Designing a minibinder against Perkinsus MOG1

How can a small protein grip a surface where greasy side chains lie among hydroxyl groups and charges? Burying the former is favorable, but the latter give up their water at a cost. That is the problem at this site on the putative nuclear import protein MOG1 from Perkinsus.

Target sequence: MSNRECRRENSYPSEWEPGDLEDKQLYGGAIECLIPKGFADSSTVRTVPDYQEVFTNVVDDSGASLVIELLNFAEELKESDEVARHFFSDLAEATDSVSYDIDEISCRKAANGDSLVMVNGRHIHDKEGLKWTPLAMGIRRMPQYSSDMVVTLTHGSQSAGGFETSSVLEKNLWLILESIEVKDDSLFL

Starting binder, 66 residues: NELTKPEKFHLFLQEKMKDPEFRKLLEEDLEKAKEVVLKEAPDDIKDIAPFMFDVIYNGPFVRKLQ

In silico complex, binder last:
């Protein structure tokens, strides 16, 4: 008898290859970056603030989303750990999470010299820690534009017995974060 | 070229967004908007509609209105 019920569920995210993404124009064409194929622009189905670009995975039922935000440069933040913890906790508070866990903080430099800070972990939604959202967050620091660009990739919310996916999200998000190009700096005036 | 269920749901929502009463409902009473969506969604996507609605409108990166 075939045991098809033993195969893994399809909700677990795959690691992306470069061919799984495509260039997209954001913010009216002022920014270009790679966006995973199969992520649909959510602005067609909800109000999205002008400082955000929001995409939802529509090729499967993982519940993954991608959010890009242009925020004011937080000049008081000096070290990469400070940057990572600030933005990761700020989003947790803004979305009424009760706590969060950080799995890893790492840093790179973009080709143009921008500092790239990566943090991955989870936001926790209940006191018992039984409901959480895995995420990776990348911060591209652009002091020349007085901006911090925050790019966040989530898996759908998990409950007890769910999957932890933050390291896969981190790997995938590097492809996006390193691809960002500013095409028109008038966006920042 | 076959649409997935999440793609069909996204297109269904795009049509609903043409209705100004639905747009108003989304802003004023998200739970009632969800009821409308779940009732009106085509039968072949009703099974994913509660989940996808929450991903789009109640997801972890949808900042809470206050």
């Amino acid at each position: 008898m075939s045991n098809r019920e033993c195969r893994r569920e399809n909700s677990y995210p795959s690691e992306w290859e470069p061919g799984d993404l495509e260039d997209k124009q954001l913010y009216g064409g002022a920014i270009e970056c790679l966006i995973p194929k199969g992520f649909a622009d959510s602005s067609t189905v909800r109000t999205v603030p002008d400082y955000q670009e929001v995409f939802t995975n529509v090729v499967d039922d993982s519940g993954a989303s991608l959010v890009i935000e242009l925020l004011n440069f937080a000049e008081e933040l000096k070290e990469s750990d400070e940057v990572a913890r600030h933005f990761f906790s700020d989003l947790a508070e803004a979305t009424d999470s009760v706590s969060y866990d950080i799995d890893e903080i790492s840093c790179r430099k973009a080709a143009n010299g921008d500092s790239l800070v990566m943090v991955n972990g989870r936001h926790i939604h209940d006191k018992e820690g039984l409901k959480w959202t895995p995420l990776a967050m990348g911060i591209r620091r652009m002091p020349q534009y007085s901006s911090d660009m925050v790019v966040t990739l989530t898996h759908g919310s998990q409950s007890a017995g769910g999957f932890e996916t933050s390291s896969v999200l981190e790997k995938n998000l590097w492809l996006i974060l390193e691809s960002i190009e500013v095409k028109d700096d008038s966006l920042f005036l | 070229n076959e649409l997935t269920k999440p793609e069909k749901f996204h297109l269904f929502l795009q049509e609903k967004m043409k209705d100004p009463e639905f747009r108003k409902l989304l802003e004023e009473d998200l739970e009632k908007a969800k009821e409308v969506v779940l009732k009106e969604a085509p039968d072949d996507i009703k099974d994913i509609a509660p989940f996808m609605f929450d991903v789009i409108y109640n997801g972890p990166f949808v900042r809470k209105l206050q």

All structures here are modelled, and every effect on binding is computed from them rather than measured. Each variant mutates the current lead, which at first is the starting binder.

Problem: Binder Leu13, in helix 1, rests against target Val45. After Leu13Phe, does the binder bind more or less avidly?

Solution: Less avidly, by prediction, so leucine stays. Phenylalanine still meets target Val45, and the contacts do not explain the loss.

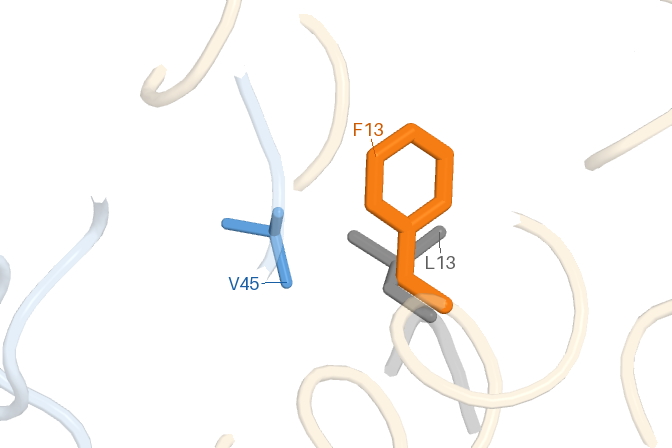
Leu13Phe beside target Val45, with the old side chain gray, the new one orange and target residues blue. Throughout, dashed lines are the polar contacts of just the one model drawn; the text follows the consensus of the predictions, so the two can differ.

Problem: Binder Pro6, in helix 1, touches target Val58 and Asp60, while binder Val55, in helix 4, covers target Gly63. Does Pro6Ile with Val55Lys hurt or help binding?

Solution: It hurts predicted binding badly, and both are dropped. No reliable bound arrangement emerges, and neither mutation can be blamed alone.

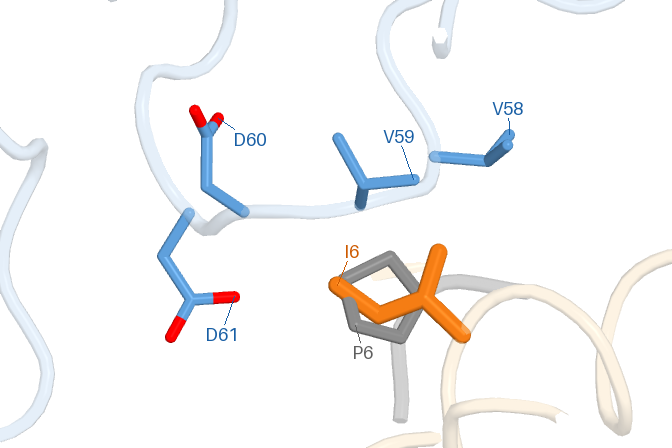
Pro6Ile with target Val58, Val59, Asp60 and Asp61.

Problem: The backbone of binder Ile56, in helix 4, hydrogen-bonds to target Arg46. Binder loop residue Arg63 forms a salt bridge with target Glu69 and touches Ala94. Is binding lower or higher after Ile56Thr with Arg63Glu?

Solution: Lower in the model, so neither is kept. Thr56 retains the backbone bond, while Glu63 hydrogen-bonds to target Tyr51. Losing the salt bridge is a plausible cause, though not isolated.

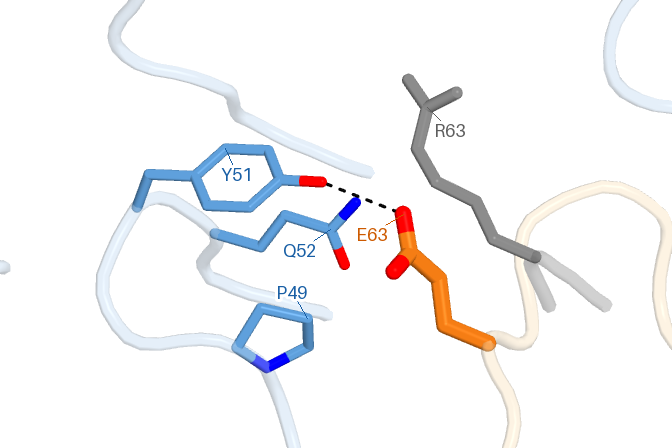
Arg63Glu near target Pro49, Tyr51 and Gln52, with the old binder laid onto the new pose.

Problem: Binder His10, in helix 1, lies against target Ala40, Val45 and Val58. After His10Tyr, is binding more or less avid?

Solution: Apparently neither; predicted binding looks unchanged, and histidine stays. Tyrosine also reaches target Asp41 and Thr56 and hydrogen-bonds to Ser42, but dehydrating its hydroxyl may offset those gains.

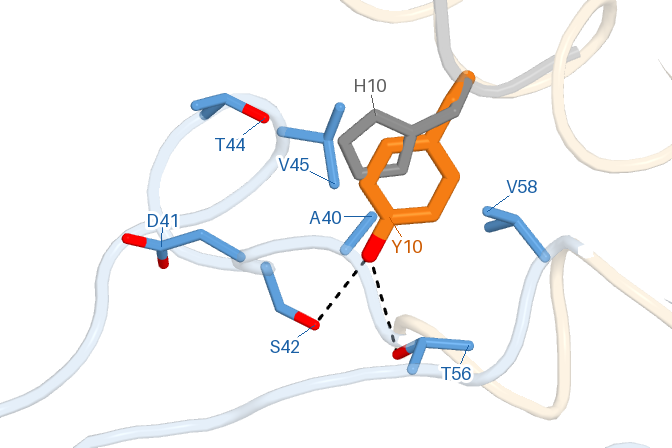
His10Tyr among target Ala40, Ser42, Val45 and Val58.

Problem: Binder Glu27, in helix 2, grazes target Thr47, and binder loop residue Val62 brushes target Arg46 and Thr95. Does Glu27Ile with Val62Leu hurt or help?

Solution: It hurts computed binding, and both are discarded. Leu62 settles against target Arg46, while Ile27 finds no lasting partner. These contacts leave the cause unclear.

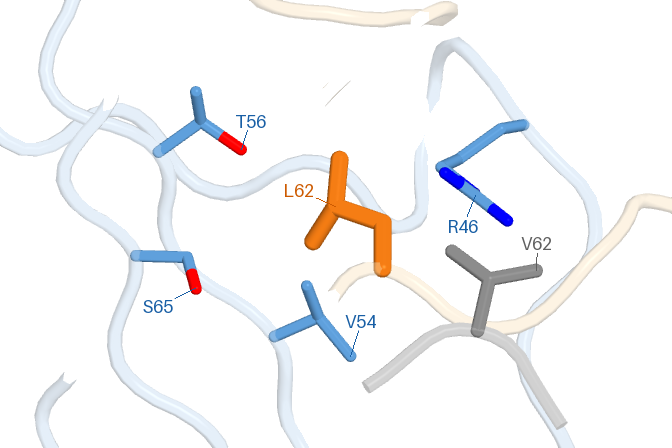
Val62Leu with target Arg46, Val54, Thr56 and Ser65.

Problem: Binder Phe51, in helix 4, leans on target loop residues Ser62 and Gly63. Is binding lower or higher after Phe51His?

Solution: Higher, by prediction, and this variant becomes the current lead. Histidine hydrogen-bonds to the backbone of target Asp61, a residue that binder Met52 now touches too. A smaller, polar ring probably suits this acidic loop.

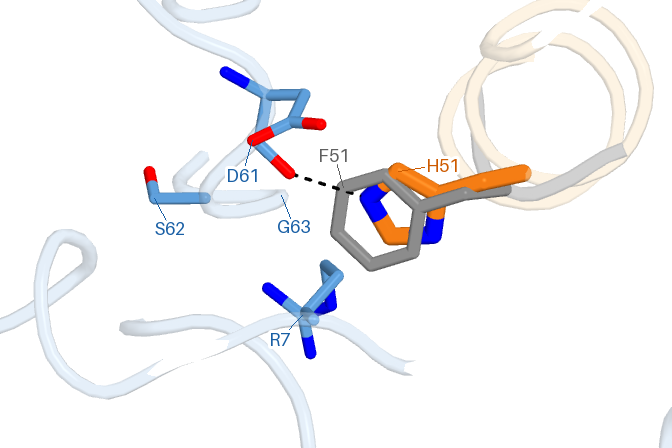
Phe51His beside target Asp61, Ser62 and Gly63.

Problem: Binder Pro6 now contacts target Val58, Asp60 and Asp61. After Pro6Asn, does the binder hold on more or less avidly?

Solution: Far less avidly in the model, so proline stays. Asparagine keeps target Val58 and hydrogen-bonds to the Asp60 backbone, but binder His51 and Met52 lose target Asp61. Proline's rigid ring may help seat that loop against the binder.

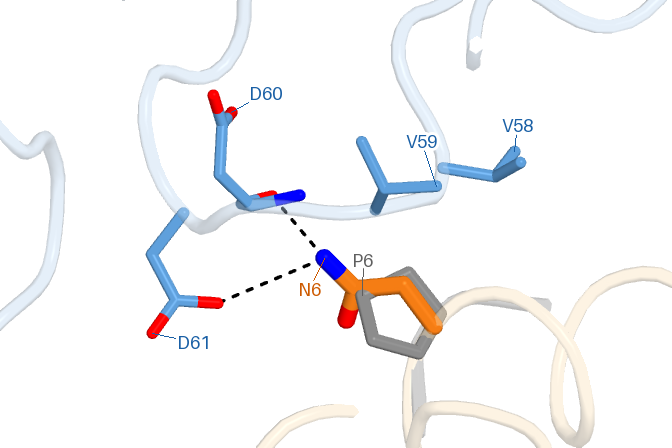
Pro6Asn with target Val58, Asp60 and Asp61.

Problem: Binder Leu26, in helix 2, only skims target Val45. Does Leu26Tyr hurt or help binding?

Solution: It is predicted to hurt and is not kept. Tyrosine reaches target Arg46 and hydrogen-bonds to the Thr47 backbone, while binder Val62 loses target Arg46. The larger ring may disturb nearby packing.

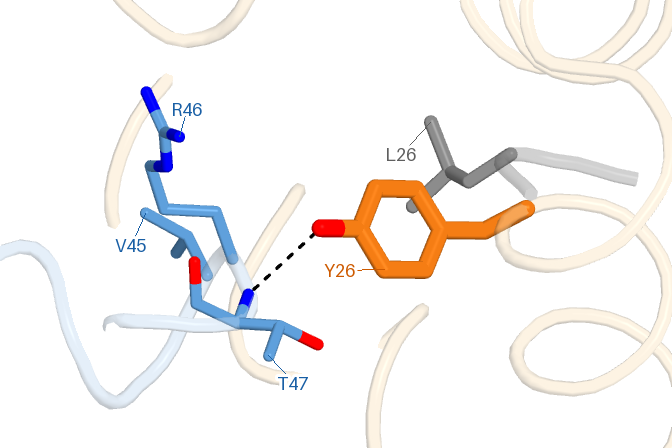
Leu26Tyr near target Val45, Arg46 and Thr47.

Problem: Binder Leu13 sits on target Val45. Is binding lower or higher after Leu13Met?

Solution: Lower, as computed, and the current lead stands. Methionine keeps that contact, though binder Val62 parts from target Arg46. Leucine's compact, branched shape may fit better.

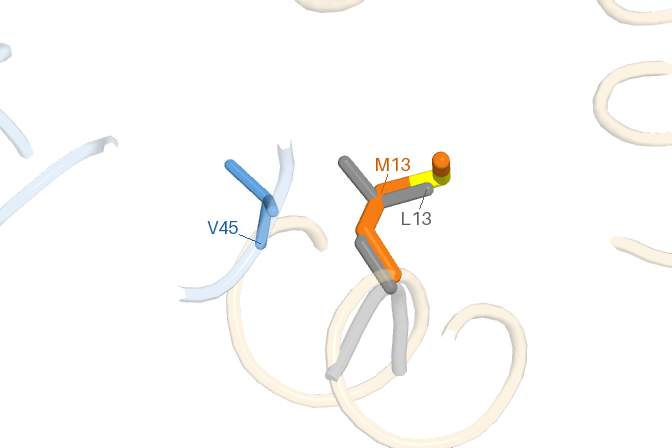
Leu13Met beside target Val45.

Problem: Binder His10 touches target Ala40 and Val45 and hydrogen-bonds to Thr44. Binder Ile48, in helix 4, grazes target Asp61. After His10Asp with Ile48Asn, is binding more or less avid?

Solution: Much less avid, by prediction, so both are rejected. The model finds no dependable placement for the binder. A carboxylate facing nonpolar side chains could be costly, but Ile48Asn may also contribute.

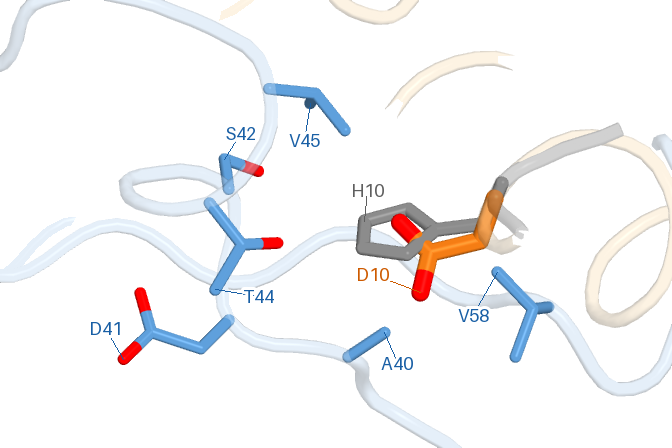
His10Asp near target Ala40, Thr44 and Val45, with the variant laid onto the earlier design's pose.

Problem: Binder Leu13 and Met17, both in helix 1, share target Val45. Does Leu13Phe with Met17Leu hurt or help?

Solution: It hurts modelled binding greatly, and neither is retained. Both new residues still touch target Val45, while binder Met52 loses target Asp61. The pair cannot show which mutation is responsible.

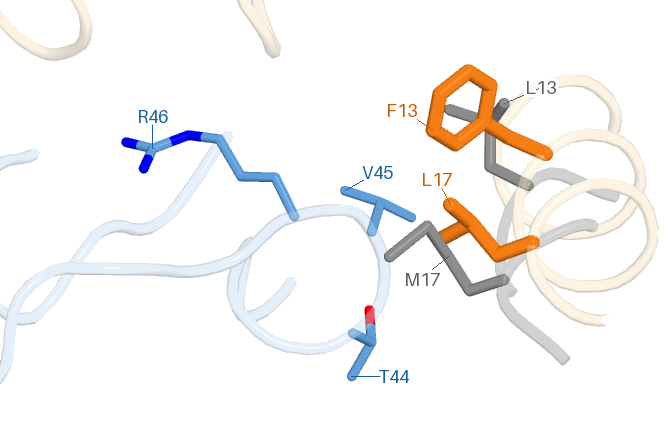
Leu13Phe and Met17Leu with target Thr44, Val45 and Arg46.

Problem: In the current lead, which carries His51, binder Leu13 meets target Val45. Is binding lower or higher after Leu13Phe alone?

Solution: Far lower in the prediction, so leucine remains. Phenylalanine touches target Val45, but the binder shifts position, suggesting that the ring is hard to accommodate. A large loss therefore does not require Met17Leu.

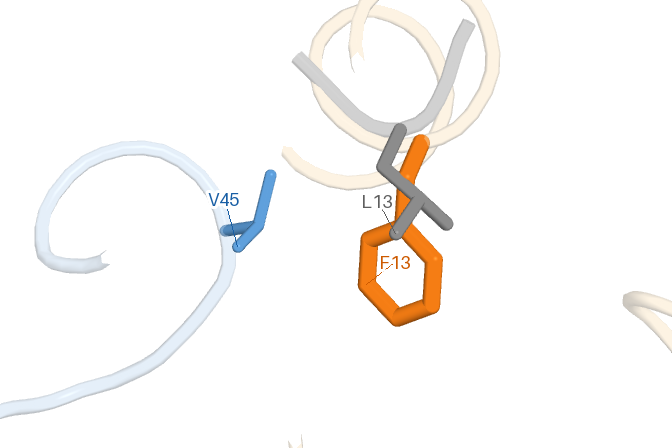
Leu13Phe next to target Val45.

Problem: Binder Met52, in helix 4, lies against target Asp61. After Met52Leu, does the binder bind more or less avidly?

Solution: Less avidly, the model suggests, and methionine stays. Leucine hardly reaches target Asp61, so methionine's length probably matters, despite new backbone hydrogen bonds elsewhere.

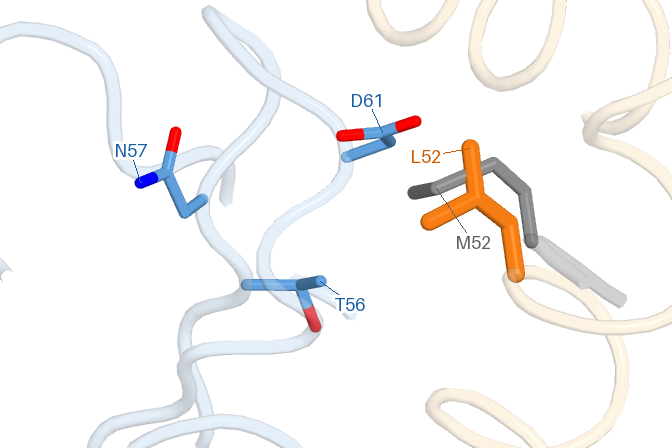
Met52Leu with target Thr56, Asn57 and Asp61.

Problem: Binder His10 contacts target Ala40 and Val45, with a hydrogen bond to Thr44. Does His10Phe hurt or help?

Solution: It helps predicted binding and joins the current lead. Phenylalanine gives up the hydrogen bond but covers target Ala40, Asp41, Val45 and Val58. It likely offers tyrosine's broad packing without a hydroxyl to bury.

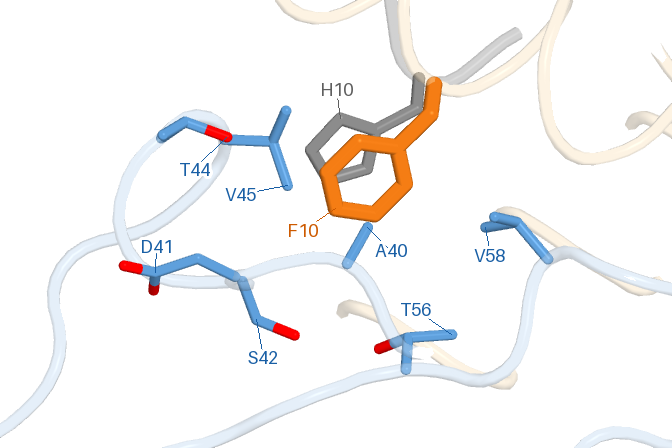
His10Phe among target Ala40, Asp41, Val45 and Val58.

Problem: Binder Pro6 nestles against target Val58, Asp60 and Asp61. Is binding lower or higher after Pro6Ile alone?

Solution: Lower, as modelled, so proline is retained. Isoleucine touches the same residues, but binder Met52 loses target Asp61, again suggesting that proline helps position this loop.

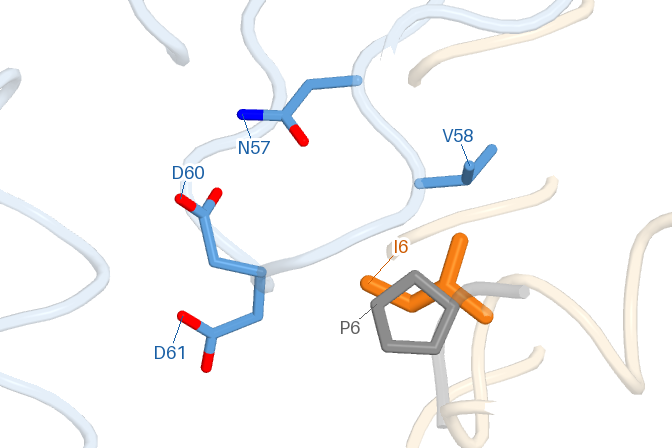
Pro6Ile beside target Asn57, Val58, Asp60 and Asp61.

Problem: Binder Pro6 still faces target Val58, Asp60 and Asp61. After Pro6Asp, is binding more or less avid?

Solution: Less avid, by computation, and the mutation is dropped. Aspartate keeps target Val58 but lies close to target Asp61, which separates from binder His51 and Met52. Charge repulsion probably adds to the cost of losing proline.

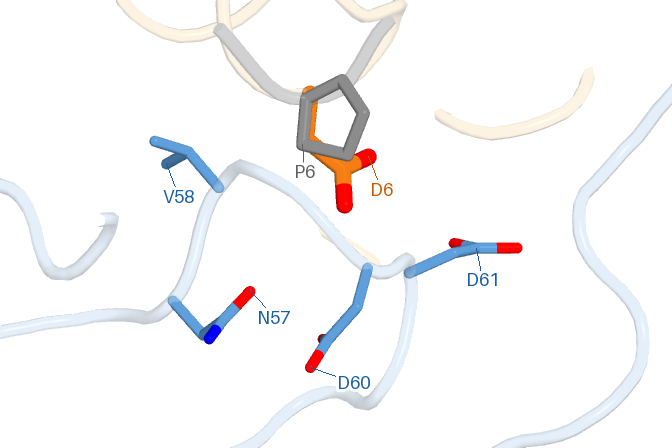
Pro6Asp with target Val58, Asp60 and Asp61.

Problem: In the binder's terminal loop, Phe61 touches target Leu91, His123, Thr133, Leu135 and Thr154, while binder Leu65 makes no consistent contact. Does Phe61Leu with Leu65Asn hurt or help?

Solution: It helps in the prediction, and both enter the current lead. Leu61 lies on target strand residues Ser65, Val67, Thr152 and Thr154, while binder Asn65 has no steady partner. Binder Phe10 also gains target Ser42 and Thr56. Leucine may fit the strands better, or asparagine may suit an exposed position; the credit cannot be divided.

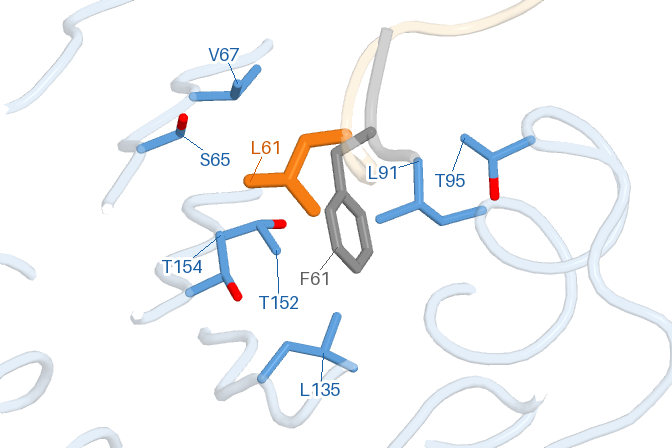
Phe61Leu among target Ser65, Val67, Leu91, Thr152 and Thr154.

Problem: Binder Phe10 spans target Ala40, Asp41, Ser42, Val45, Thr56 and Val58. Is binding lower or higher after Phe10Leu?

Solution: Predicted binding is lower, so phenylalanine stays. Leucine reaches only target Val45, which suggests that this patch needs breadth as well as hydrophobicity.

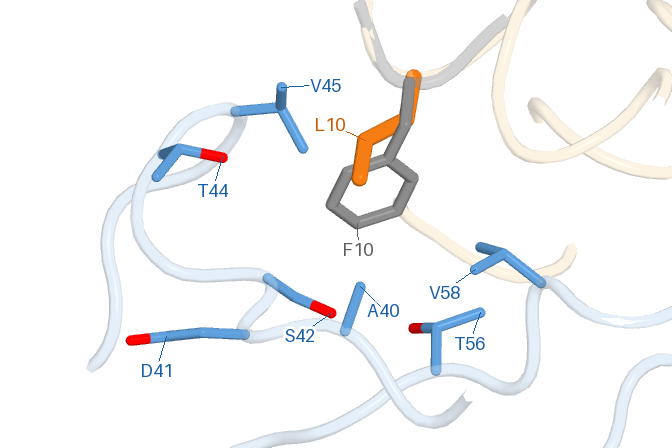
Phe10Leu with target Ala40, Val45, Thr56 and Val58.

The best design overall carries His10Phe, Phe51His, Phe61Leu and Leu65Asn. It is predicted to bind far better than the starting binder, and its interface is modelled with confidence.

Final binder: NELTKPEKFFLFLQEKMKDPEFRKLLEEDLEKAKEVVLKEAPDDIKDIAPHMFDVIYNGPLVRKNQ

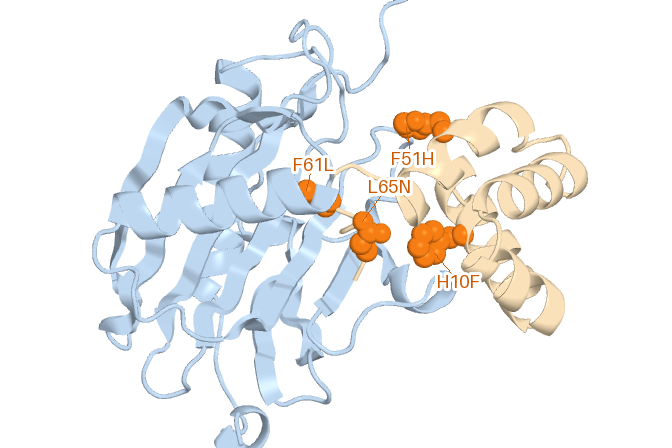
The final complex, with the target pale blue, the binder pale orange and side chains that differ from the start as orange spheres.

What, then, does this target want? On binder helix 1, the predictions favor proline at position 6 against the target's acidic loop, a broad nonpolar ring at 10 over target Ala40, Val45 and Val58, and leucine at 13 against target Val45. On helix 4, they favor a hydrogen-bonding histidine at 51 and a long methionine at 52, both meeting target Asp61. In the binder's terminal loop, Leu61 and Asn65 are favored as a pair, and Arg63 is probably worth keeping for its salt bridges to target Glu69 and Asp90.

Hydrogen bonds from binder Thr4, Gln14 and Tyr57 and the Ile56 backbone also support the modelled interface, although no variant tests them individually. The predictions discourage replacing binder Pro6, putting phenylalanine or methionine at 13, using leucine at 10 or 52, and placing tyrosine at 26. Acidic side chains at 10 and 63 also look unfavorable, though that evidence comes only from paired mutations.